Client: The target is KmtR, an HTH-type transcriptional regulator from Thiomonas sp.: MVAEETIELLRAMANRRRLILLSLLLDGEHNVSALQALSGHTQACVSQHLAVMRKARLVAAQRRGHSVVYRLQPQVAGAVRELLGACLAPT

The starting nanobody is: QVQLVESGGGLVQAGGSLRLSCAASGSISKPEYHGWYRQAPGKQRELVAAIIRDDRTFYADSVKGRFTLSRDNAKNTVYLQMNSLKPEDTAVYYCNVRYFLRYWGQGTQVTVSS

Computed backbone of the complex, before any changes:
């Protein structure tokens, strides 16, 4: 039986731009400015996709001084790493 | 494939300077980014500075104005000049390159004493 939370996670991951952001978040925590610069997407686009992933509990926001950083939720980081590693594995 | 060699870490007093280098072996002509992350004990790894594909540089807010990233394309090497160092900059610094895959250095310790 597949939990509804698992389906929601998969839906949140099933987007090219969100997968790029998840790949960056595997490397460490980033604020929106960093994700914008490294992904090449607009700040509004990055913010919209982060909101989708946060609602699905794929990422978490944490206040760091007067800025906000994003990171992968620890309970899903391993699965994201394995999925993206399989998709990017050398052949 | 791609190997990263970091150097330049060490112990320095607050207000001092260090220059980190990261040489990439192998043929990389236009990485998506090449730069530095750092991780302090008990903290998550965070981006410090990177040169991205269009040759723009990104700096974390905490290091802007103090750190300068530069690249020697002939040597496939990036340098991080770290000035006005603070105890909060104490961390292991990791070189990172994204060129199809993600490549990481072994890390170099930077310790800033008060």
């Amino acid at each position: 039986m597949v939990a509804e939370e698992t389906i929601e996670l998969l839906r949140a991951m099933a987007n090219r731009r969100r997968l790029i952001l998840l790949s960056l978040l595997l490397d460490g925590e980033h604020n929106v400015s960093a994700l914008q610069a490294l992904s090449g997407h607009t700040q509004a686009c990055v913010s919209q996709h982060l909101a989708v992933m946060r609602k699905a509990r794929l990422v978490a926001a944490q206040r760091r001084g007067h800025s906000v950083v994003y990171r992968l939720q620890p309970q899903v980081a391993g699965a994201v790493r394995e999925l993206l590693g399989a998709c990017l594995a050398p052949t | 494939q791609v190997q990263l060699v970091e150097s330049g870490g060490g112990l320095v007093q607050a207000g001092g300077s260090l220059r980190l280098s990261c040489a990439a072996s192998g043929s990389i002509s236009k990485p998506e980014y090449h730069g530095w992350y750092r991780q302090a004990p008990g903290k998550q790894r965070e981006l410090v500075a990177a040169i991205i594909r269009d040759d723009r540089t990104f700096y974390a807010d905490s290091v802007k104005g103090r750190f300068t990233l530069s690249r020697d394309n002939a040597k496939n090497t990036v340098y991080l000049q770290m000035n006005s160092l603070k105890p909060e900059d104490t961390a292991v610094y990791y070189c990172n390159v994204r060129y199809f895959l993600r490549y990481w250095g072994q890390g170099t310790q930077v310790t800033v004493s008060s």

How does it sit?

Consultant: Nothing here is measured in a lab; structures and outcomes alike are computed predictions. With each chain numbered sequentially, the binder's framework residues Tyr37, Gln44, Arg45, Leu47 and Trp104 gather around the target's loop region from Asp27 to His30. CDR1 and CDR2 lie against the target helix carrying Ala37 and Leu38, while CDR3 reaches its Ser23, Asp27 and Pro90. Each mutant is compared with the template, the best design so far.

Client: What does tyrosine 33 to histidine do in CDR1?

Consultant: Tyr33 rests against the target's Leu24 and Leu38 and hydrogen-bonds to its Asp27. The replacement is predicted to improve binding and becomes the template. His33 still touches Leu38 and now hydrogen-bonds to its backbone, which a shorter polar ring may be better placed to reach.

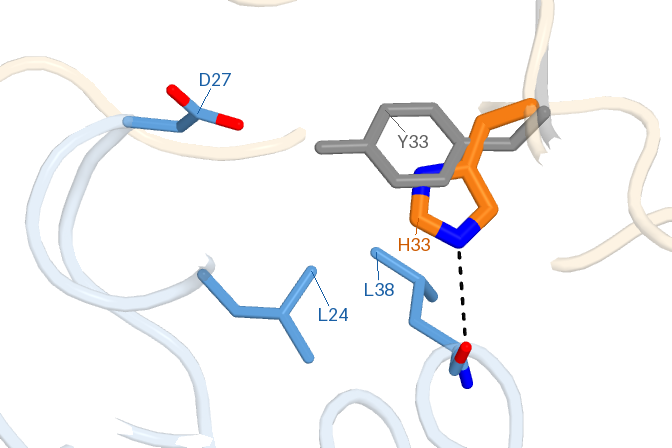
Tyrosine 33 to histidine, with the old side chain gray, the new one orange and target Leu24, Asp27 and Leu38 blue. In every panel, a dashed line is a polar contact in that particular model; the text counts only contacts that most of the models share.

Client: And arginine 53 to lysine, in CDR2?

Consultant: Arg53 hydrogen-bonds to the backbone of target Ala37. The calculation sees little difference, so the template stays. Lysine finds no lasting contact, suggesting that this bond is dispensable.

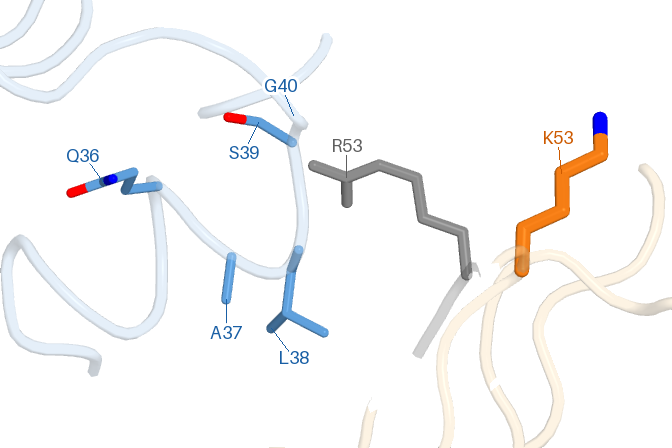
Arginine 53 to lysine, beside target Gln36 to Gly40.

Client: Next door, isoleucine 52 to asparagine?

Consultant: Ile52 leans on target Ala37. This mutant is expected to be a much weaker binder. It has no reliably predicted placement, but a polar amide probably suits alanine's methyl group poorly.

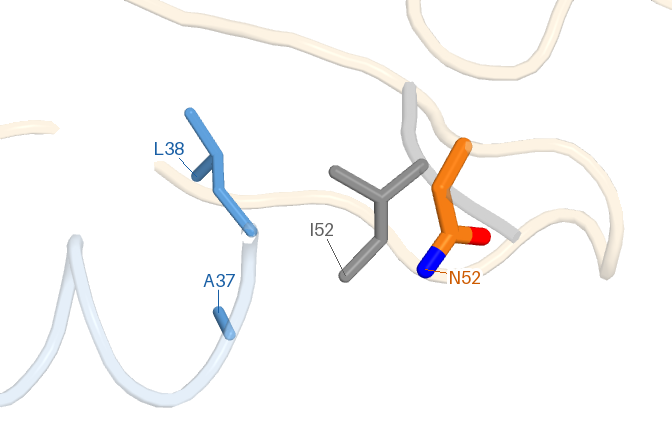
Isoleucine 52 to asparagine, overlaid on the template's pose, near target Ala37 and Leu38.

Client: What about arginine 53 to leucine?

Consultant: This again removes the bond to target Ala37's backbone, and the calculation disfavors it. Leucine makes no stable contact, and the binder's Arg102 leaves target Leu26. Since lysine is tolerated, this position may prefer a long, positively charged side chain.

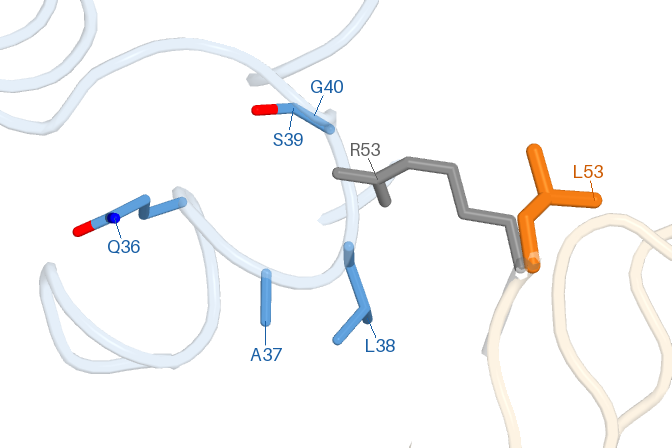
Arginine 53 to leucine, beside target Gln36 to Gly40.

Client: Isoleucine 52 to methionine?

Consultant: In place of isoleucine's contact with target Ala37, methionine is predicted to stabilize the complex, and it is carried forward. It covers the same alanine, although the binder's His33 loses its backbone bond. A flexible nonpolar chain may simply fit better.

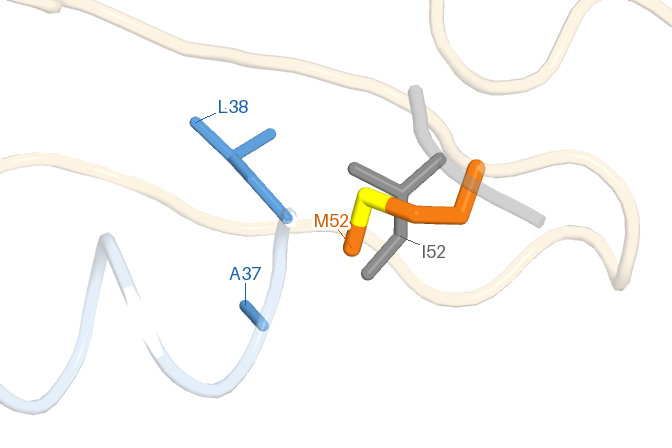
Isoleucine 52 to methionine, near target Ala37 and Leu38.

Client: In CDR3, arginine 98 to histidine?

Consultant: Arg98 hydrogen-bonds to target Ser23 and forms a salt bridge with its Asp27. The modelled interface deteriorates sharply, leaving no trustworthy pose. Histidine likely lacks the reach and charge to stand in.

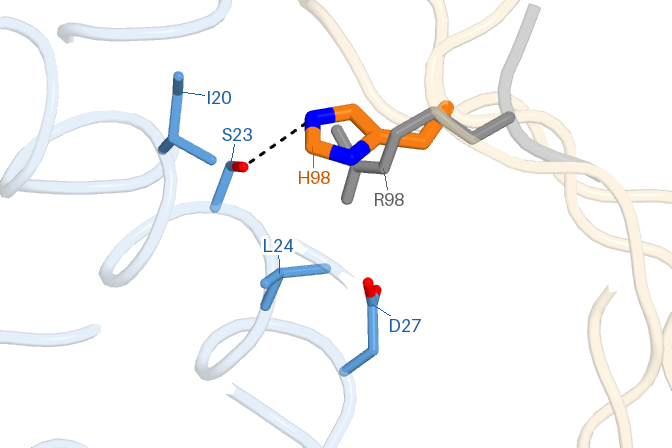
Arginine 98 to histidine, near target Ile20, Ser23, Leu24 and Asp27.

Client: How does histidine 33 to phenylalanine fare?

Consultant: In this template, His33 only rests on target Leu38. The replacement is strongly disfavored by the calculation. Phenylalanine keeps that contact and the binder's Leu47 joins in, so the contacts don't explain the drop.

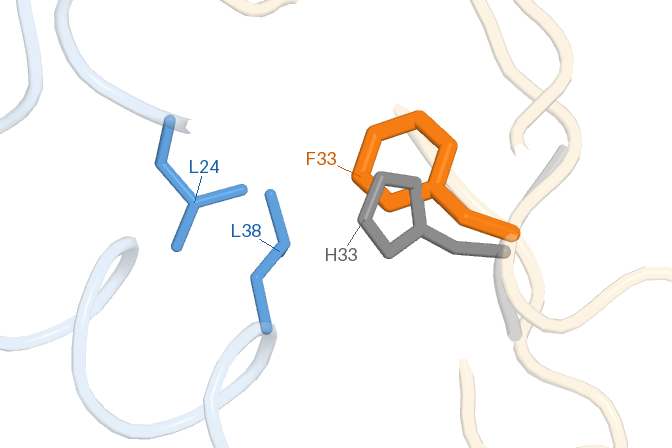
Histidine 33 to phenylalanine, near target Leu24 and Leu38.

Client: Arginine 102 to serine, in CDR3?

Consultant: Arg102 touches target Leu26 and pairs with the charge of Asp27. The modelled interface improves, making this the new template. Ser102 hydrogen-bonds to Asp27. The binder's His33 regains its backbone bond, Arg98 meets target Leu24, and Phe100 meets target Leu19, although Arg98's salt bridge and Leu101's contact with target Pro90 go. A small side chain may let the loop settle closer.

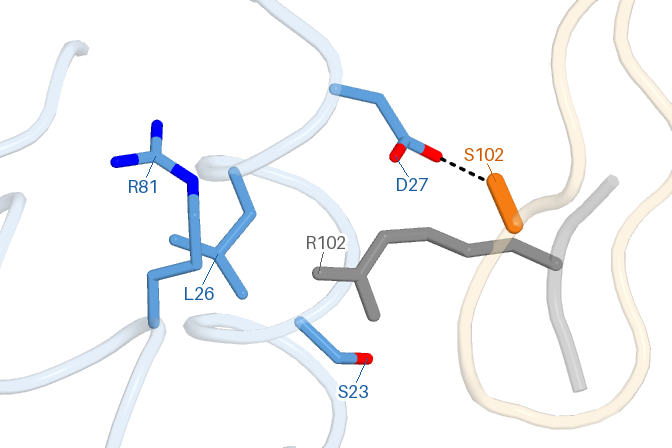
Arginine 102 to serine, among target Ser23, Leu26, Asp27 and Arg81.

Client: Phenylalanine 58 to valine, in CDR2?

Consultant: Phe58 covers target Ser33, Ala34 and Ala37. Predicted binding hardly changes, and the template stands. Valine touches target Leu38 instead. The binder's Phe100 loses some contacts, but its Leu47 and Asp61 gain hydrogen bonds to target Glu29 and Asn31, which may compensate.

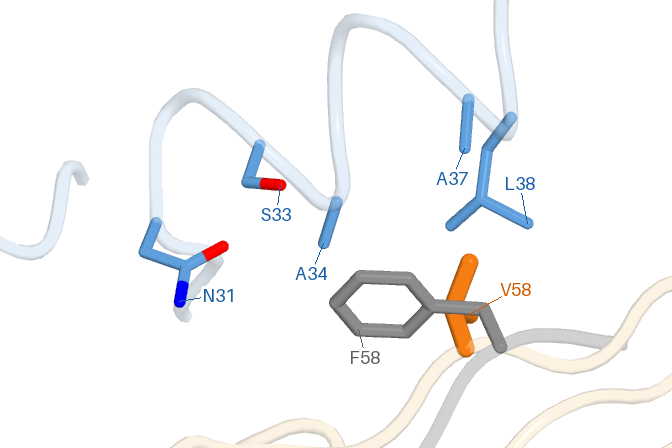
Phenylalanine 58 to valine, near target Asn31, Ser33, Ala34, Ala37 and Leu38.

Client: Histidine 33 to leucine?

Consultant: His33 now both touches target Leu38 and bonds to its backbone. Leucine is predicted to impair binding. It keeps the touch, but its side chain cannot hydrogen-bond, a plausible cause. The binder's Phe100 also loses its Leu19 contact and its backbone bond to Ser23 on the target.

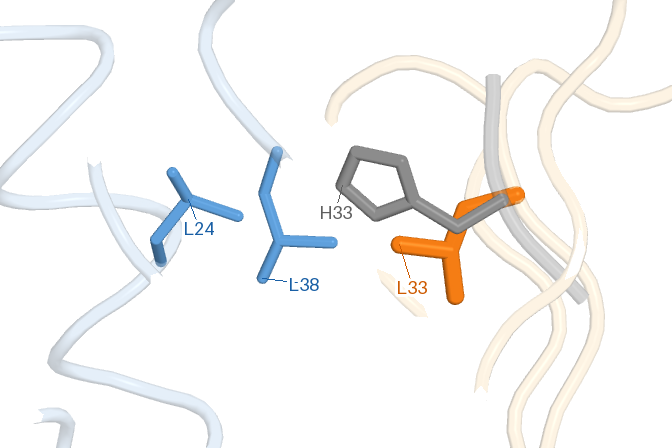
Histidine 33 to leucine, near target Leu24 and Leu38.

Client: Arginine 56 to serine, in CDR2?

Consultant: Arg56 only grazes target Ala37. The calculation is indifferent, so the replacement is not kept. Serine makes no persistent contact, and there was apparently little to lose.

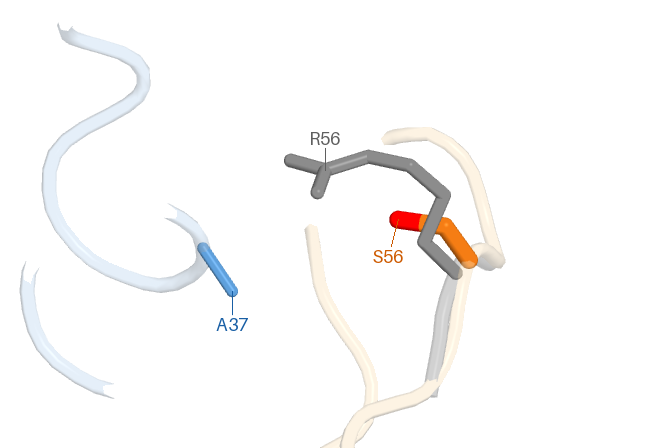
Arginine 56 to serine, near target Ala37.

Client: What about serine 102 to lysine?

Consultant: Ser102 hydrogen-bonds to target Asp27. Lysine is predicted to destabilize the complex greatly. It forms a salt bridge with Asp27 and bonds to target Ser23's backbone, yet the contacts that the binder's His33, Arg98 and Phe100 gained with serine disappear. Its bulk seems to cost more than its charge earns.

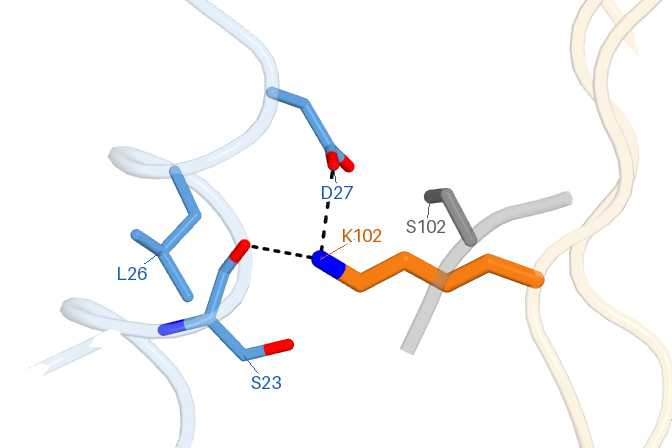
Serine 102 to lysine, near target Ser23, Leu26 and Asp27.

Client: Arginine 98 to asparagine?

Consultant: Here Arg98 bonds to target Ser23 and lies against Leu24. The mutant is expected to be a far weaker binder. Asparagine just brushes Ser23, and the binder's His33 and Phe100 each lose a contact. Like histidine, it is probably too short.

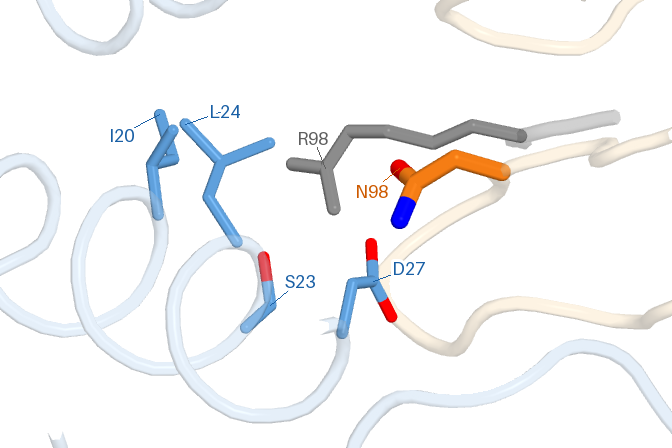
Arginine 98 to asparagine, near target Ile20, Ser23, Leu24 and Asp27.

Client: Phenylalanine 100 to tyrosine, in CDR3?

Consultant: Phe100 nestles among target Leu19, Ile20, Ser23 and Leu88, and its backbone bonds to Ser23. Predicted binding stays about level, so the template holds. Tyrosine shifts to target Pro90. The binder's His33 loses its bond and Leu101 leaves target Leu84, but Arg98 recovers its salt bridge, perhaps offsetting that.

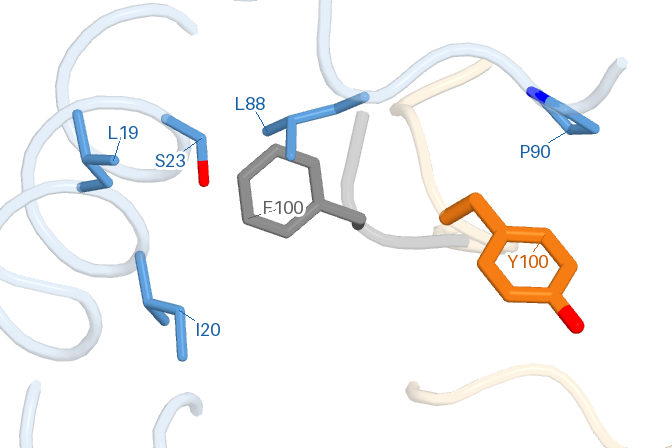
Phenylalanine 100 to tyrosine, among target Leu19, Ile20, Ser23, Leu88 and Pro90.

Client: And histidine 33 to phenylalanine, now with Ser102 present?

Consultant: His33 has its backbone bond to target Leu38 this time. The modelled interface deteriorates, though less steeply than before. Phenylalanine touches target Leu24 and Leu38 without that bond, and the binder's Phe100 slips off target Leu19 and Ile20. Extra nonpolar contact seems a poor substitute for a compact polar ring.

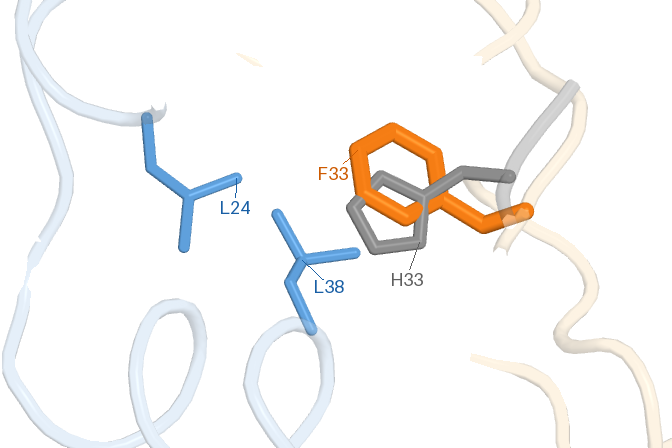
Histidine 33 to phenylalanine, between target Leu24 and Leu38.

Client: Phenylalanine 100 to lysine?

Consultant: This takes the ring from the target's patch around Leu19, Ile20 and Leu88. The calculation neither favors nor disfavors it, and it is set aside. Lysine has no steady partner, and the other contacts shift as with tyrosine, so the ring appears to matter less than its contacts suggest.

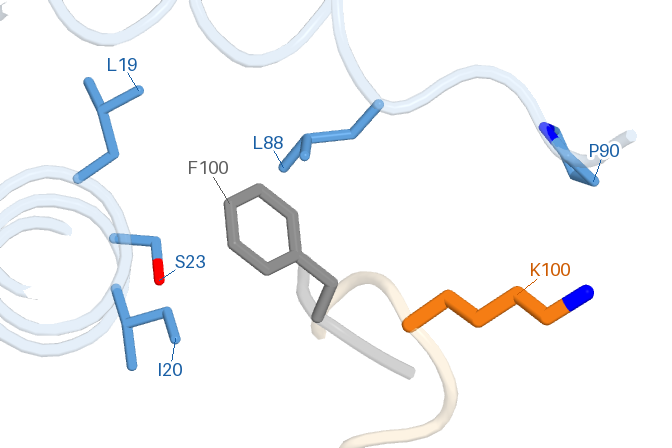
Phenylalanine 100 to lysine, among target Leu19, Ile20, Ser23, Leu88 and Pro90.

Client: Phenylalanine 100 to valine?

Consultant: The ring leaves that same patch, and predicted binding is again much the same, so Phe100 stays. Valine reaches only target Leu88. The binder's Arg98 salt bridge returns here too, possibly balancing the loss.

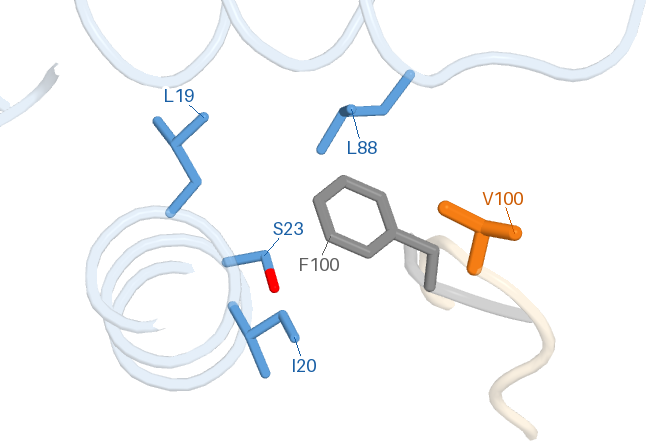
Phenylalanine 100 to valine, near target Leu19, Ile20, Ser23 and Leu88.

Client: Aspartate 55 to glycine, in CDR2?

Consultant: Asp55 has no regular contact with the target. The modelled interface is essentially unchanged, as is the template. Glycine makes no contact either, consistent with a position outside the interface.

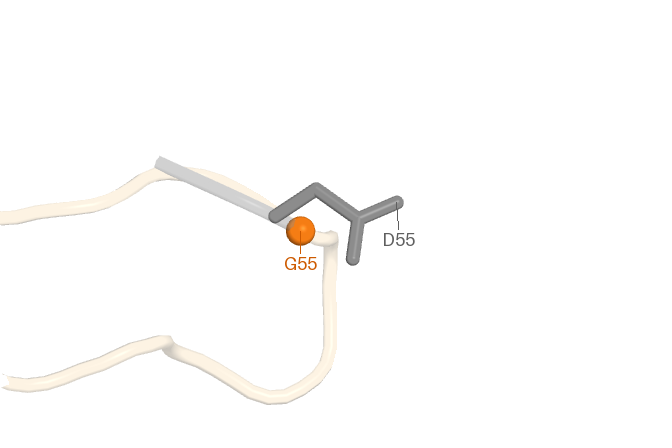
Aspartate 55 to glycine, with no target residue close enough to draw.

Client: Serine 102 to asparagine?

Consultant: Serine's bond to target Asp27 is the contact in question. This replacement is predicted to impair binding severely. Asparagine makes that bond too, but the binder's His33 loses its own and Phe100 leaves target Leu19 and Ile20. Even modest extra bulk may unsettle the loop.

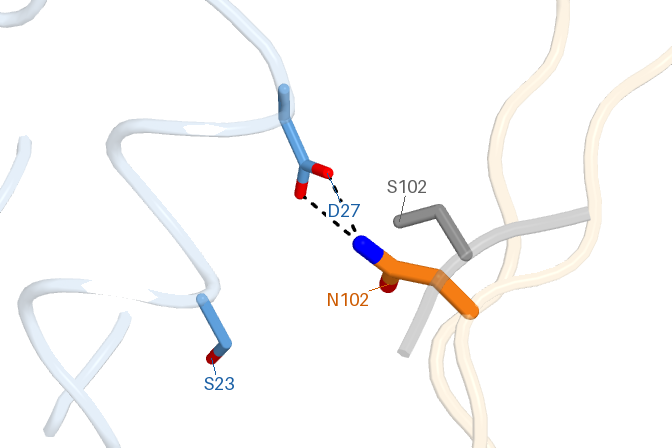
Serine 102 to asparagine, near target Ser23 and Asp27.

Client: Which design comes out best?

Consultant: The one carrying His33, Met52 and Ser102, which has a confidently modelled interface and is expected to be a much stronger binder than the start: QVQLVESGGGLVQAGGSLRLSCAASGSISKPEHHGWYRQAPGKQRELVAAIMRDDRTFYADSVKGRFTLSRDNAKNTVYLQMNSLKPEDTAVYYCNVRYFLSYWGQGTQVTVSS

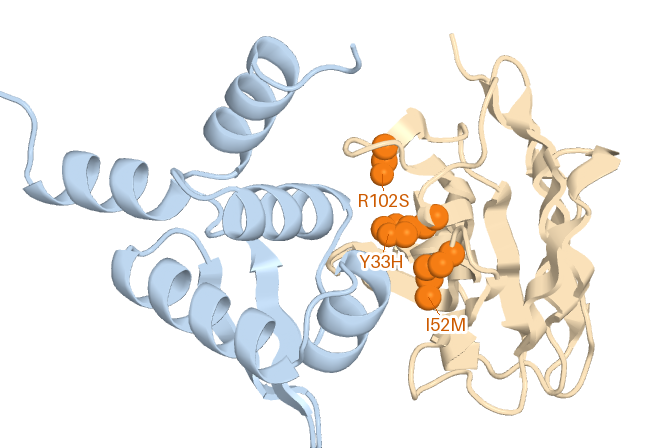
The final complex, with the target pale blue, the binder pale orange and the changed side chains as orange spheres.

Client: So what does this target want from a binder?

Consultant: The predictions favor long Arg98 reaching target Ser23 and Leu24, and small, polar Ser102 bonding to target Asp27. Along the target's neighboring helix, they favor histidine at binder position 33 against Leu38, and a nonpolar chain at 52, preferably methionine, over Ala37. The framework contacts around target Asp27 to His30 persist, though no replacement tests them. Binder positions 55, 56, 58 and 100 tolerate the changes tried.

The predictions argue against shortening residue 98, enlarging 102 even to gain a salt bridge, placing purely nonpolar side chains at 33, or using asparagine at 52 or leucine at 53.